# Side-chain swaps in a minibinder against a bacterial HEPN domain-containing protein

The target was a bacterial HEPN domain-containing protein.

Target sequence: MLINGYLEKAEKKLEVAKRLLASGDYEDAISRAYYAVYHATQALLLTEGQHAETHKGVVTLFGLLFVKTGKFSKNFGKYLANLKDDRESGDYEVFTYIDEETAQAAMNEATEFIAEAKHYLEKSGFLS

Starting binder sequence: SDEDENDEDEDEDEDEADRLEEAVDEIIKKILDALIEKFGDKFTVEQALKVYDMIKAIYKAAQ

In silico complex, binder last:
């Protein structure tokens, strides 16, 4: 129920990010891609009885509970950290230009992350 | 917690989180890294989670 809500929100955010990428709104696309993964990670954390209250908490708990345990490969920890950093760079740096290649890479990482999160949640019996 | 789908969508604003809370999570990360460096495999994921939860509980109680 709550897990399904976070995953559905993640999928909606990814869909928005895809539209922003297609329209050339690269900074906004990266922001939405990150928040898609953020919500997917919260869904994962709930399976372990956790909820992160900060962005650093999301990254730390995912790494601890899903990467270090072997439930997710190290690539997914890197995807989450990269997406967080990409969003922060766009938000805080004056004259930062986000090109199509960077936004596409972020979109690919977010898409792969959410697909794996959904697969994990389905396989583990948490969906529906 | 509430399941209002529209409110959840609006709650995804750009994160302007409490800088103190982010600083606490930064400190927790440094503590966990130091313990992992010192104790290696003797410091388990279960122990790391207990440290995380304990510090968060202390912080919340002090607010």
């Amino acid at each position: 129920m709550l897990i399904n809500g976070y995953l559905e929100k993640a999928e909606k955010k990814l869909e928005v990010a895809k539209r922003l990428l297609a329209s050339g709104d690269y900074e906004d696309a990266i922001s939405r891609a990150y928040y898609a993964v953020y919500h997917a990670t919260q869904a994962l954390l709930l399976t372990e009885g956790q909820h992160a209250e900060t962005h650093k908490g999301v990254v730390t708990l995912f790494g601890l509970l899903f990467v270090k345990t072997g439930k997710f490969s190290k690539n997914f920890g890197k995807y989450l950290a990269n997406l967080k950093d990409d969003r922060e760079s766009g938000d805080y740096e004056v004259f930062t230009y986000i090109d199509e290649e960077t936004a596409q890479a972020a979109m690919n990482e977010a898409t792969e992350f959410i697909a794996e999160a959904k697969h994990y949640l389905e396989k583990s019996g948490f969906l529906s | 917690s509430d399941e209002d789908e529209n409110d959840e969508d609006e709650d995804e604003d750009e994160d302007e989180a409490d800088r103190l809370e982010e600083a606490v999570d930064e400190i927790i990360k440094k503590i966990l890294d130091a313990l992992i460096e010192k104790f290696g495999d003797k410091f388990t994921v279960e122990q790391a989670l207990k440290v995380y939860d304990m510090i968060k509980a202390i912080y919340k109680a002090a607010q």

All structures were predicted, and every statement about binding rests on calculations from them rather than on measurement.

## Step 1: aspartate 25 to alanine

Asp25, in the binder's first helix, hydrogen-bonded to target Thr54 and lay against both Thr54 and Lys56. With alanine there, the design ranked far worse than its parent (the best design so far, here the starting one) and was dropped. No reliable pose emerged, so the lost hydrogen bond is only a plausible cause.

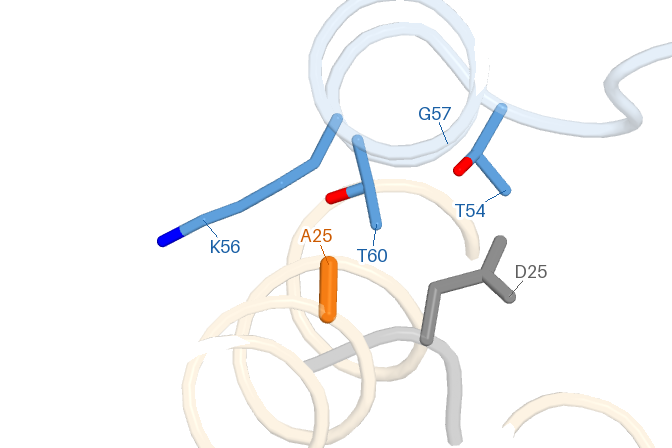
Aspartate 25 to alanine beside target Thr54, Lys56, Gly57 and Thr60, with the old side chain gray, the new one orange and target residues blue. Each close-up shows one of several predicted models, with close polar atoms joined by dashes; the description keeps to bonds found in a majority of the models.

## Step 2: isoleucine 36 to phenylalanine

Binder Ile36, farther along the first helix, had no consistent contact with the target. Phenylalanine was predicted to strengthen binding greatly, and this variant became the parent. The ring rested on target Leu64 and Lys68, probably reaching nonpolar surface that isoleucine could not. The binder also shifted, bringing its Asp25 against target Gly57 and its Lys29 against target Thr60.

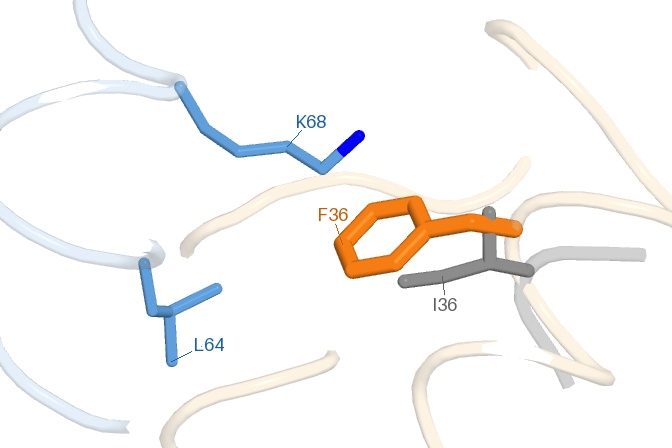
Isoleucine 36 to phenylalanine, with target Leu64 and Lys68.

## Step 3: asparagine 6 to glutamate and tyrosine 52 to leucine

Asn6, in the binder's N-terminal loop, had no regular partner, while Tyr52, in its second helix, leaned on target Leu61. The calculation strongly disfavored the pair, and neither swap was kept. Glu6 stayed free and Leu52 still met Leu61, but binder Glu21 lost touch with target Thr54. Leucine may have replaced the broad aromatic ring poorly, although this step did not separate the swaps.

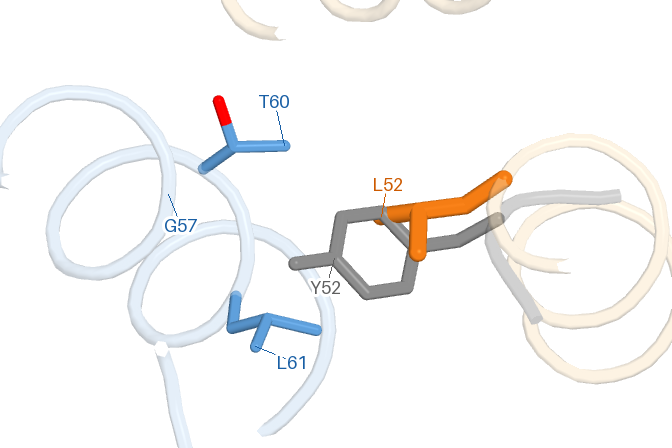
Tyrosine 52 to leucine, with target Gly57, Thr60 and Leu61.

## Step 4: aspartate 11 to glutamate

Asp11 in the binder's loop only grazed target Tyr35. Lengthening it to glutamate left predicted binding about the same, and the parent stood. Glu11 found no lasting contact, suggesting that the original one had mattered little.

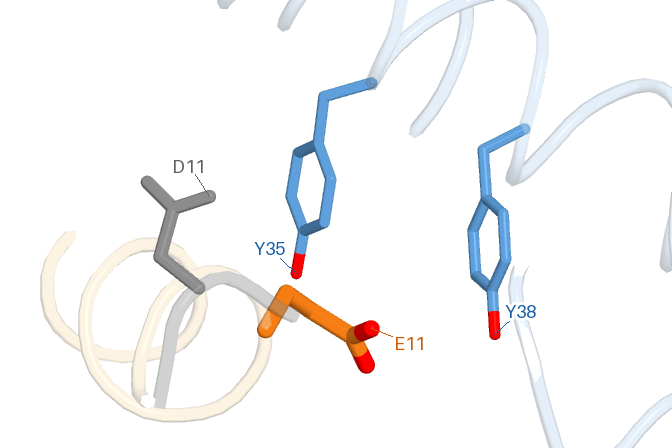
Aspartate 11 to glutamate near target Tyr35 and Tyr38, with the old binder overlaid on the new pose.

## Step 5: aspartate 7 to tyrosine and lysine 29 to serine

Binder Asp7, in the loop, made no stable contact, whereas Lys29, in the first helix, rested on target Thr60. The double variant was expected to be a much stronger binder and became the parent. Tyr7 remained unengaged, and Ser29 lightly brushed target Lys56 and Thr60. The pose moved, taking binder Asp25 off target Gly57. Removing a long, positive side chain near target Lys56 may have eased crowding or repulsion, but this step alone could not assign credit.

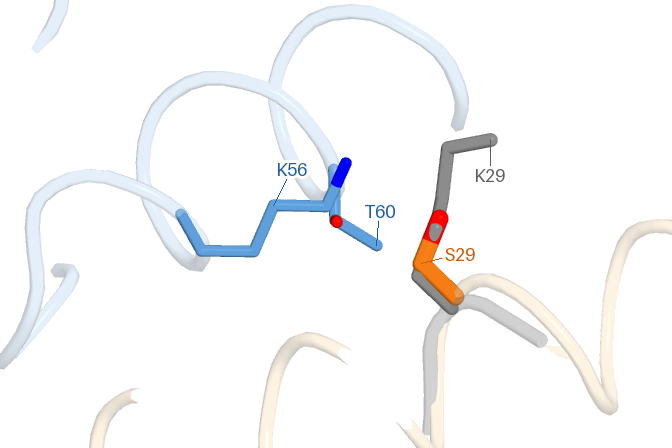
Lysine 29 to serine, with target Lys56 and Thr60.

## Step 6: tyrosine 52 to valine

In this parent, binder Tyr52 lay across target Thr60 and Leu61. Valine was predicted to weaken binding sharply, so tyrosine stayed. Val52 made no sustained contact, and the binder repositioned. Its Asp25 and Leu49 picked up target Gly57 and Leu65, respectively, but its Glu21 left target Thr54 and its Lys60 lost a salt bridge to target Glu53. The short, branched side chain probably could not cover the surface that the ring had.

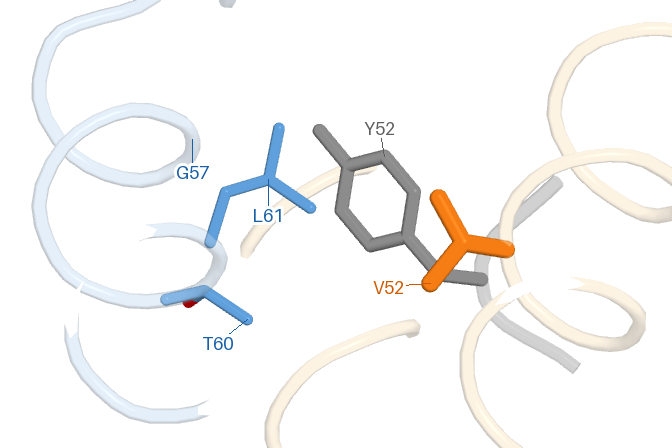
Tyrosine 52 to valine, with target Gly57, Thr60 and Leu61.

## Step 7: asparagine 6 to aspartate

Binder Asn6 still lacked a steady partner. The aspartate variant ranked about level with the parent and was not adopted. Asp6 did form a salt bridge with target Lys13, but an exposed charge pair on a presumably flexible loop may barely repay the cost of ordering that loop.

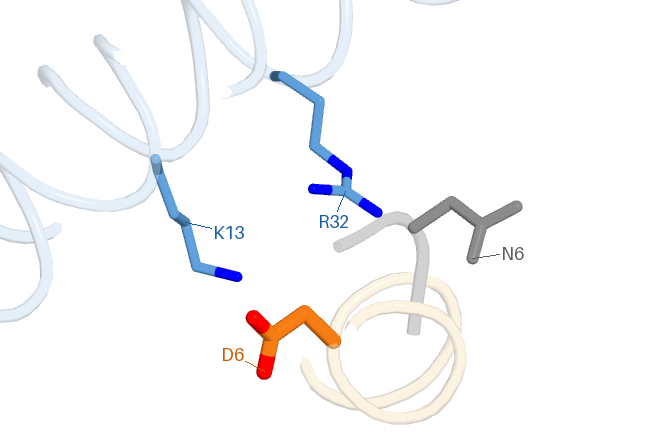
Asparagine 6 to aspartate near target Lys13 and Arg32, with the old binder overlaid on the new pose.

## Step 8: tyrosine 7 to aspartate

This swap returned binder Tyr7, which had no persistent contact, to its starting identity. The calculation showed no real preference, and the parent kept tyrosine. Asp7 was equally detached. Because the reversal left Ser29 in place, it traced the gain in step 5 to the replacement of Lys29.

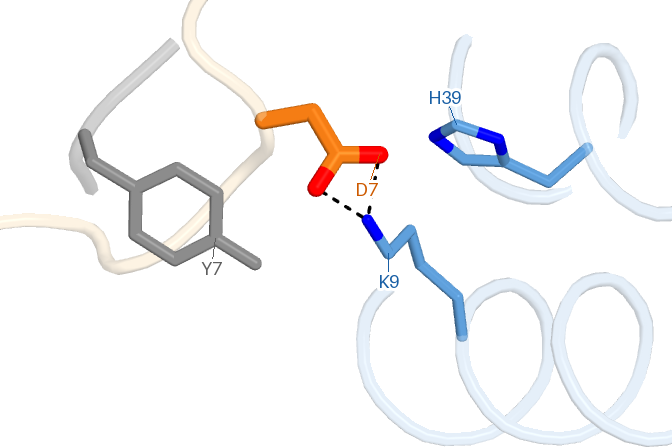
Tyrosine 7 to aspartate near target Lys9 and His39, with the old binder overlaid on the new pose.

## Step 9: glutamate 22 to alanine and lysine 60 to isoleucine

Glu22, in the binder's first helix, sat against target Thr54 and His55 and hydrogen-bonded to the backbone of His55 and Lys56. Lys60, in its second helix, formed a salt bridge with target Glu53. Replacing both ranked far worse, and the parent was retained.

Ala22 touched only Thr54, and Ile60 had no stable partner. In the altered pose, binder Glu21 met target Glu53 and binder Ser29 hydrogen-bonded to target Lys56, while binder Tyr52 left target Thr60. The lost backbone bonds, the lost salt bridge or both could explain the decline.

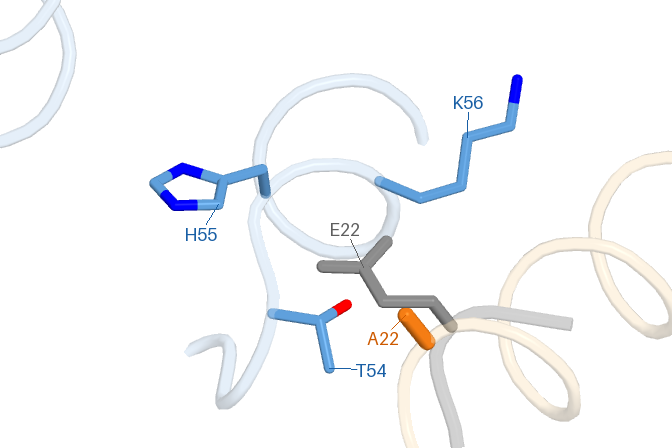
Glutamate 22 to alanine, with target Thr54, His55 and Lys56.

## Step 10: glutamate 22 to leucine

Here binder Glu22, with its bonds to the backbone of target His55 and Lys56, was changed alone. The leucine variant was expected to be a much weaker binder and was discarded. Leu22 kept only the Thr54 contact, while binder Glu21 and Ser29 gained the same contacts as in step 9. Leucine has bulk but cannot accept hydrogen bonds through its side chain, so the carboxylate appeared to be what mattered.

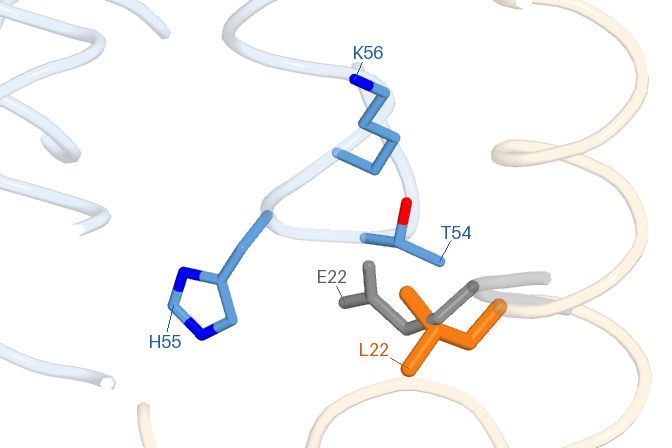
Glutamate 22 to leucine, with target Thr54, His55 and Lys56.

## Step 11: glutamate 21 to histidine and lysine 56 to histidine

Binder Glu21, in the first helix, touched target Thr54 and lay near the like-charged target Glu53. The binder's own Lys56, in the second helix, formed a salt bridge with that same Glu53. Together the swaps were predicted to weaken binding and were not kept. His21 lay against Glu53 and Thr54, but His56 held no steady contact. Losing the salt bridge may have outweighed any relief of repulsion.

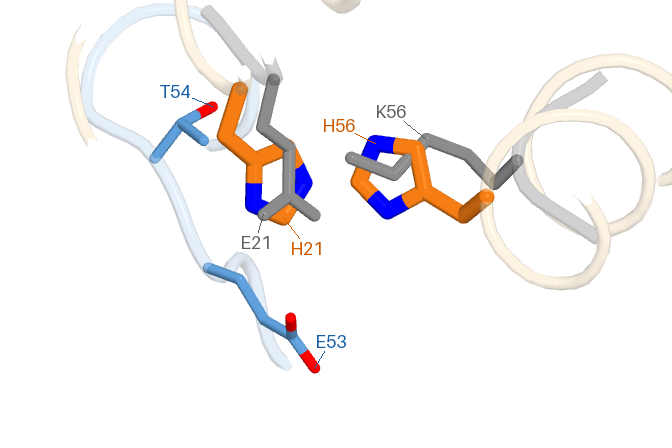
Binder glutamate 21 to histidine and lysine 56 to histidine, with target Glu53 and Thr54.

## Step 12: glutamate 21 to asparagine and aspartate 25 to glutamate

Binder Glu21 and Asp25 both touched target Thr54, with Asp25 also hydrogen-bonding to it and contacting target Lys56. This combination was heavily disfavored by the calculation, leaving the parent in place. The pose changed, and Asn21 scarcely reached Thr54. Glu25 lay along target Thr54, Lys56 and Gly57 without the hydrogen bond. Together with step 1, this suggested that aspartate's exact reach mattered, though Asn21 may have shared the blame.

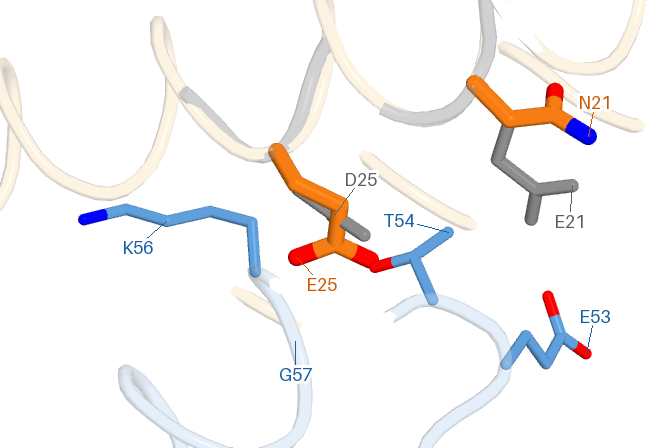
Glutamate 21 to asparagine and aspartate 25 to glutamate, with target Glu53, Thr54, Lys56 and Gly57.

## Step 13: asparagine 6 to glutamine

The binder's unengaged Asn6 was extended by one methylene group. Predicted binding hardly moved, and the parent was unchanged. Gln6 likewise found no regular partner. This tolerance, seen also with aspartate, pointed to Leu52 as the likelier liability in step 3.

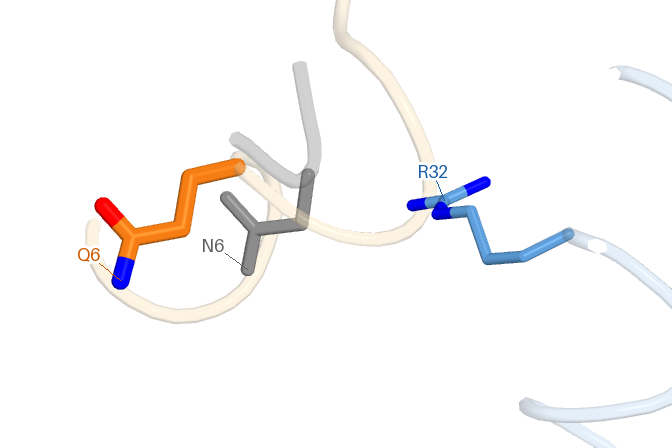
Asparagine 6 to glutamine, with target Arg32.

## Step 14: serine 29 to alanine

Binder Ser29 made only glancing contact with target Lys56 and Thr60. Alanine ranked about the same, so serine remained. Ala29 skimmed the same residues, implying that a small, uncharged side chain sufficed and the hydroxyl was dispensable.

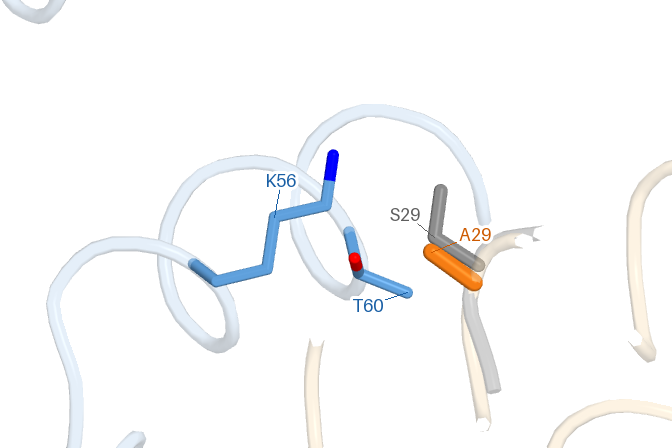
Serine 29 to alanine, with target Lys56 and Thr60.

## Step 15: aspartate 53 to lysine

Asp53, in the binder's second helix, just reached target Gln50. Lysine was favored by the calculation and entered the parent. Lys53 touched Gln50 just as lightly, so the contacts did not explain the gain.

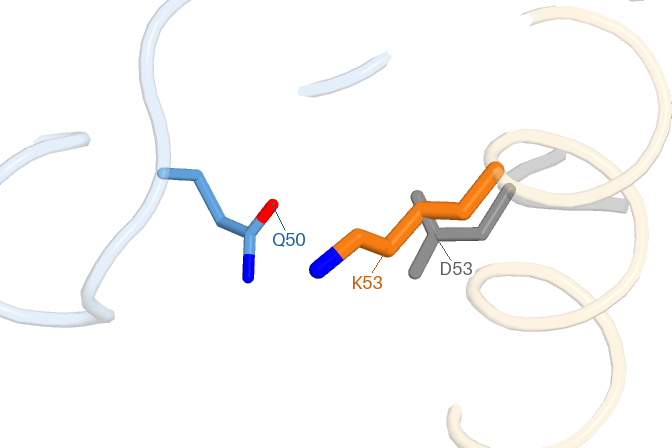
Aspartate 53 to lysine, with target Gln50.

## Step 16: glutamate 26 to asparagine and valine 45 to threonine

Glu26, in the binder's first helix, lay against target Lys56, and Val45, in its second, nestled among target Leu64, Lys68 and Thr69. The variant was expected to be a weaker binder and was set aside. Asn26 still met Lys56, whereas Thr45 only grazed Leu64 and Lys68. A hydroxyl may have suited this patch poorly, but removing a negative charge beside target Lys56 could also have contributed.

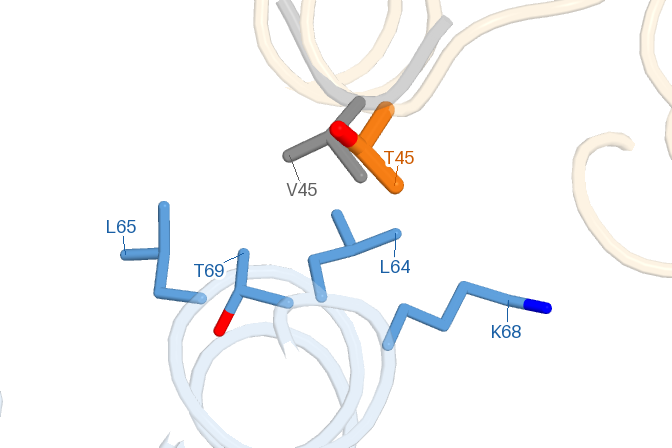
Valine 45 to threonine, with target Leu64, Leu65, Lys68 and Thr69.

## The resulting design and the target's preferences

The best design was the parent from step 15, which ranked far better than the start and had a confidently predicted interface. It carried aspartate 7 to tyrosine, lysine 29 to serine, isoleucine 36 to phenylalanine and aspartate 53 to lysine.

Final sequence: SDEDENYEDEDEDEDEADRLEEAVDEIISKILDALFEKFGDKFTVEQALKVYKMIKAIYKAAQ

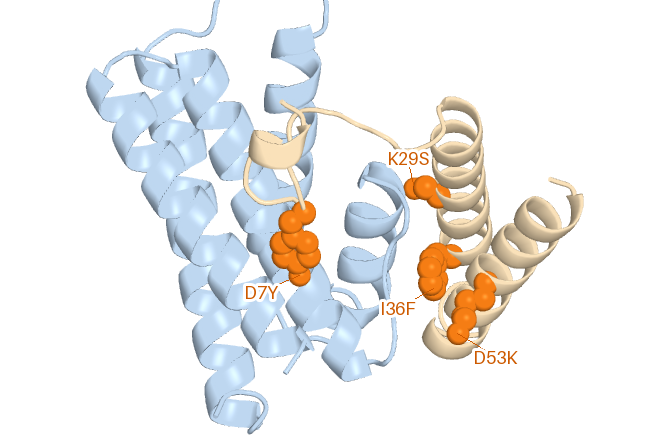
The whole final complex, with the target pale blue, the binder pale orange and side chains that differ from the start as orange spheres.

Against the target stretch from Glu53 to Lys56, the predictions favored precisely placed polar groups: binder Glu22 for the backbone hydrogen bonds and binder Asp25 for the bond to Thr54. Binder lysines 56 and 60 paired with target Glu53, though neither was tested alone. Along target Thr60, Leu61, Leu64 and Lys68, the predictions favored aromatic rings at binder positions 36 and 52 and, less certainly, nonpolar valine at 45.

Binder position 29 ranked best when small and uncharged, lysine outranked aspartate at 53 for unclear reasons, and single swaps at loop positions 6, 7 and 11 made little difference. The calculations argued against lysine at 29, smaller aliphatic residues at 52, and any swap that sacrificed the hydrogen bonds at 22 or 25.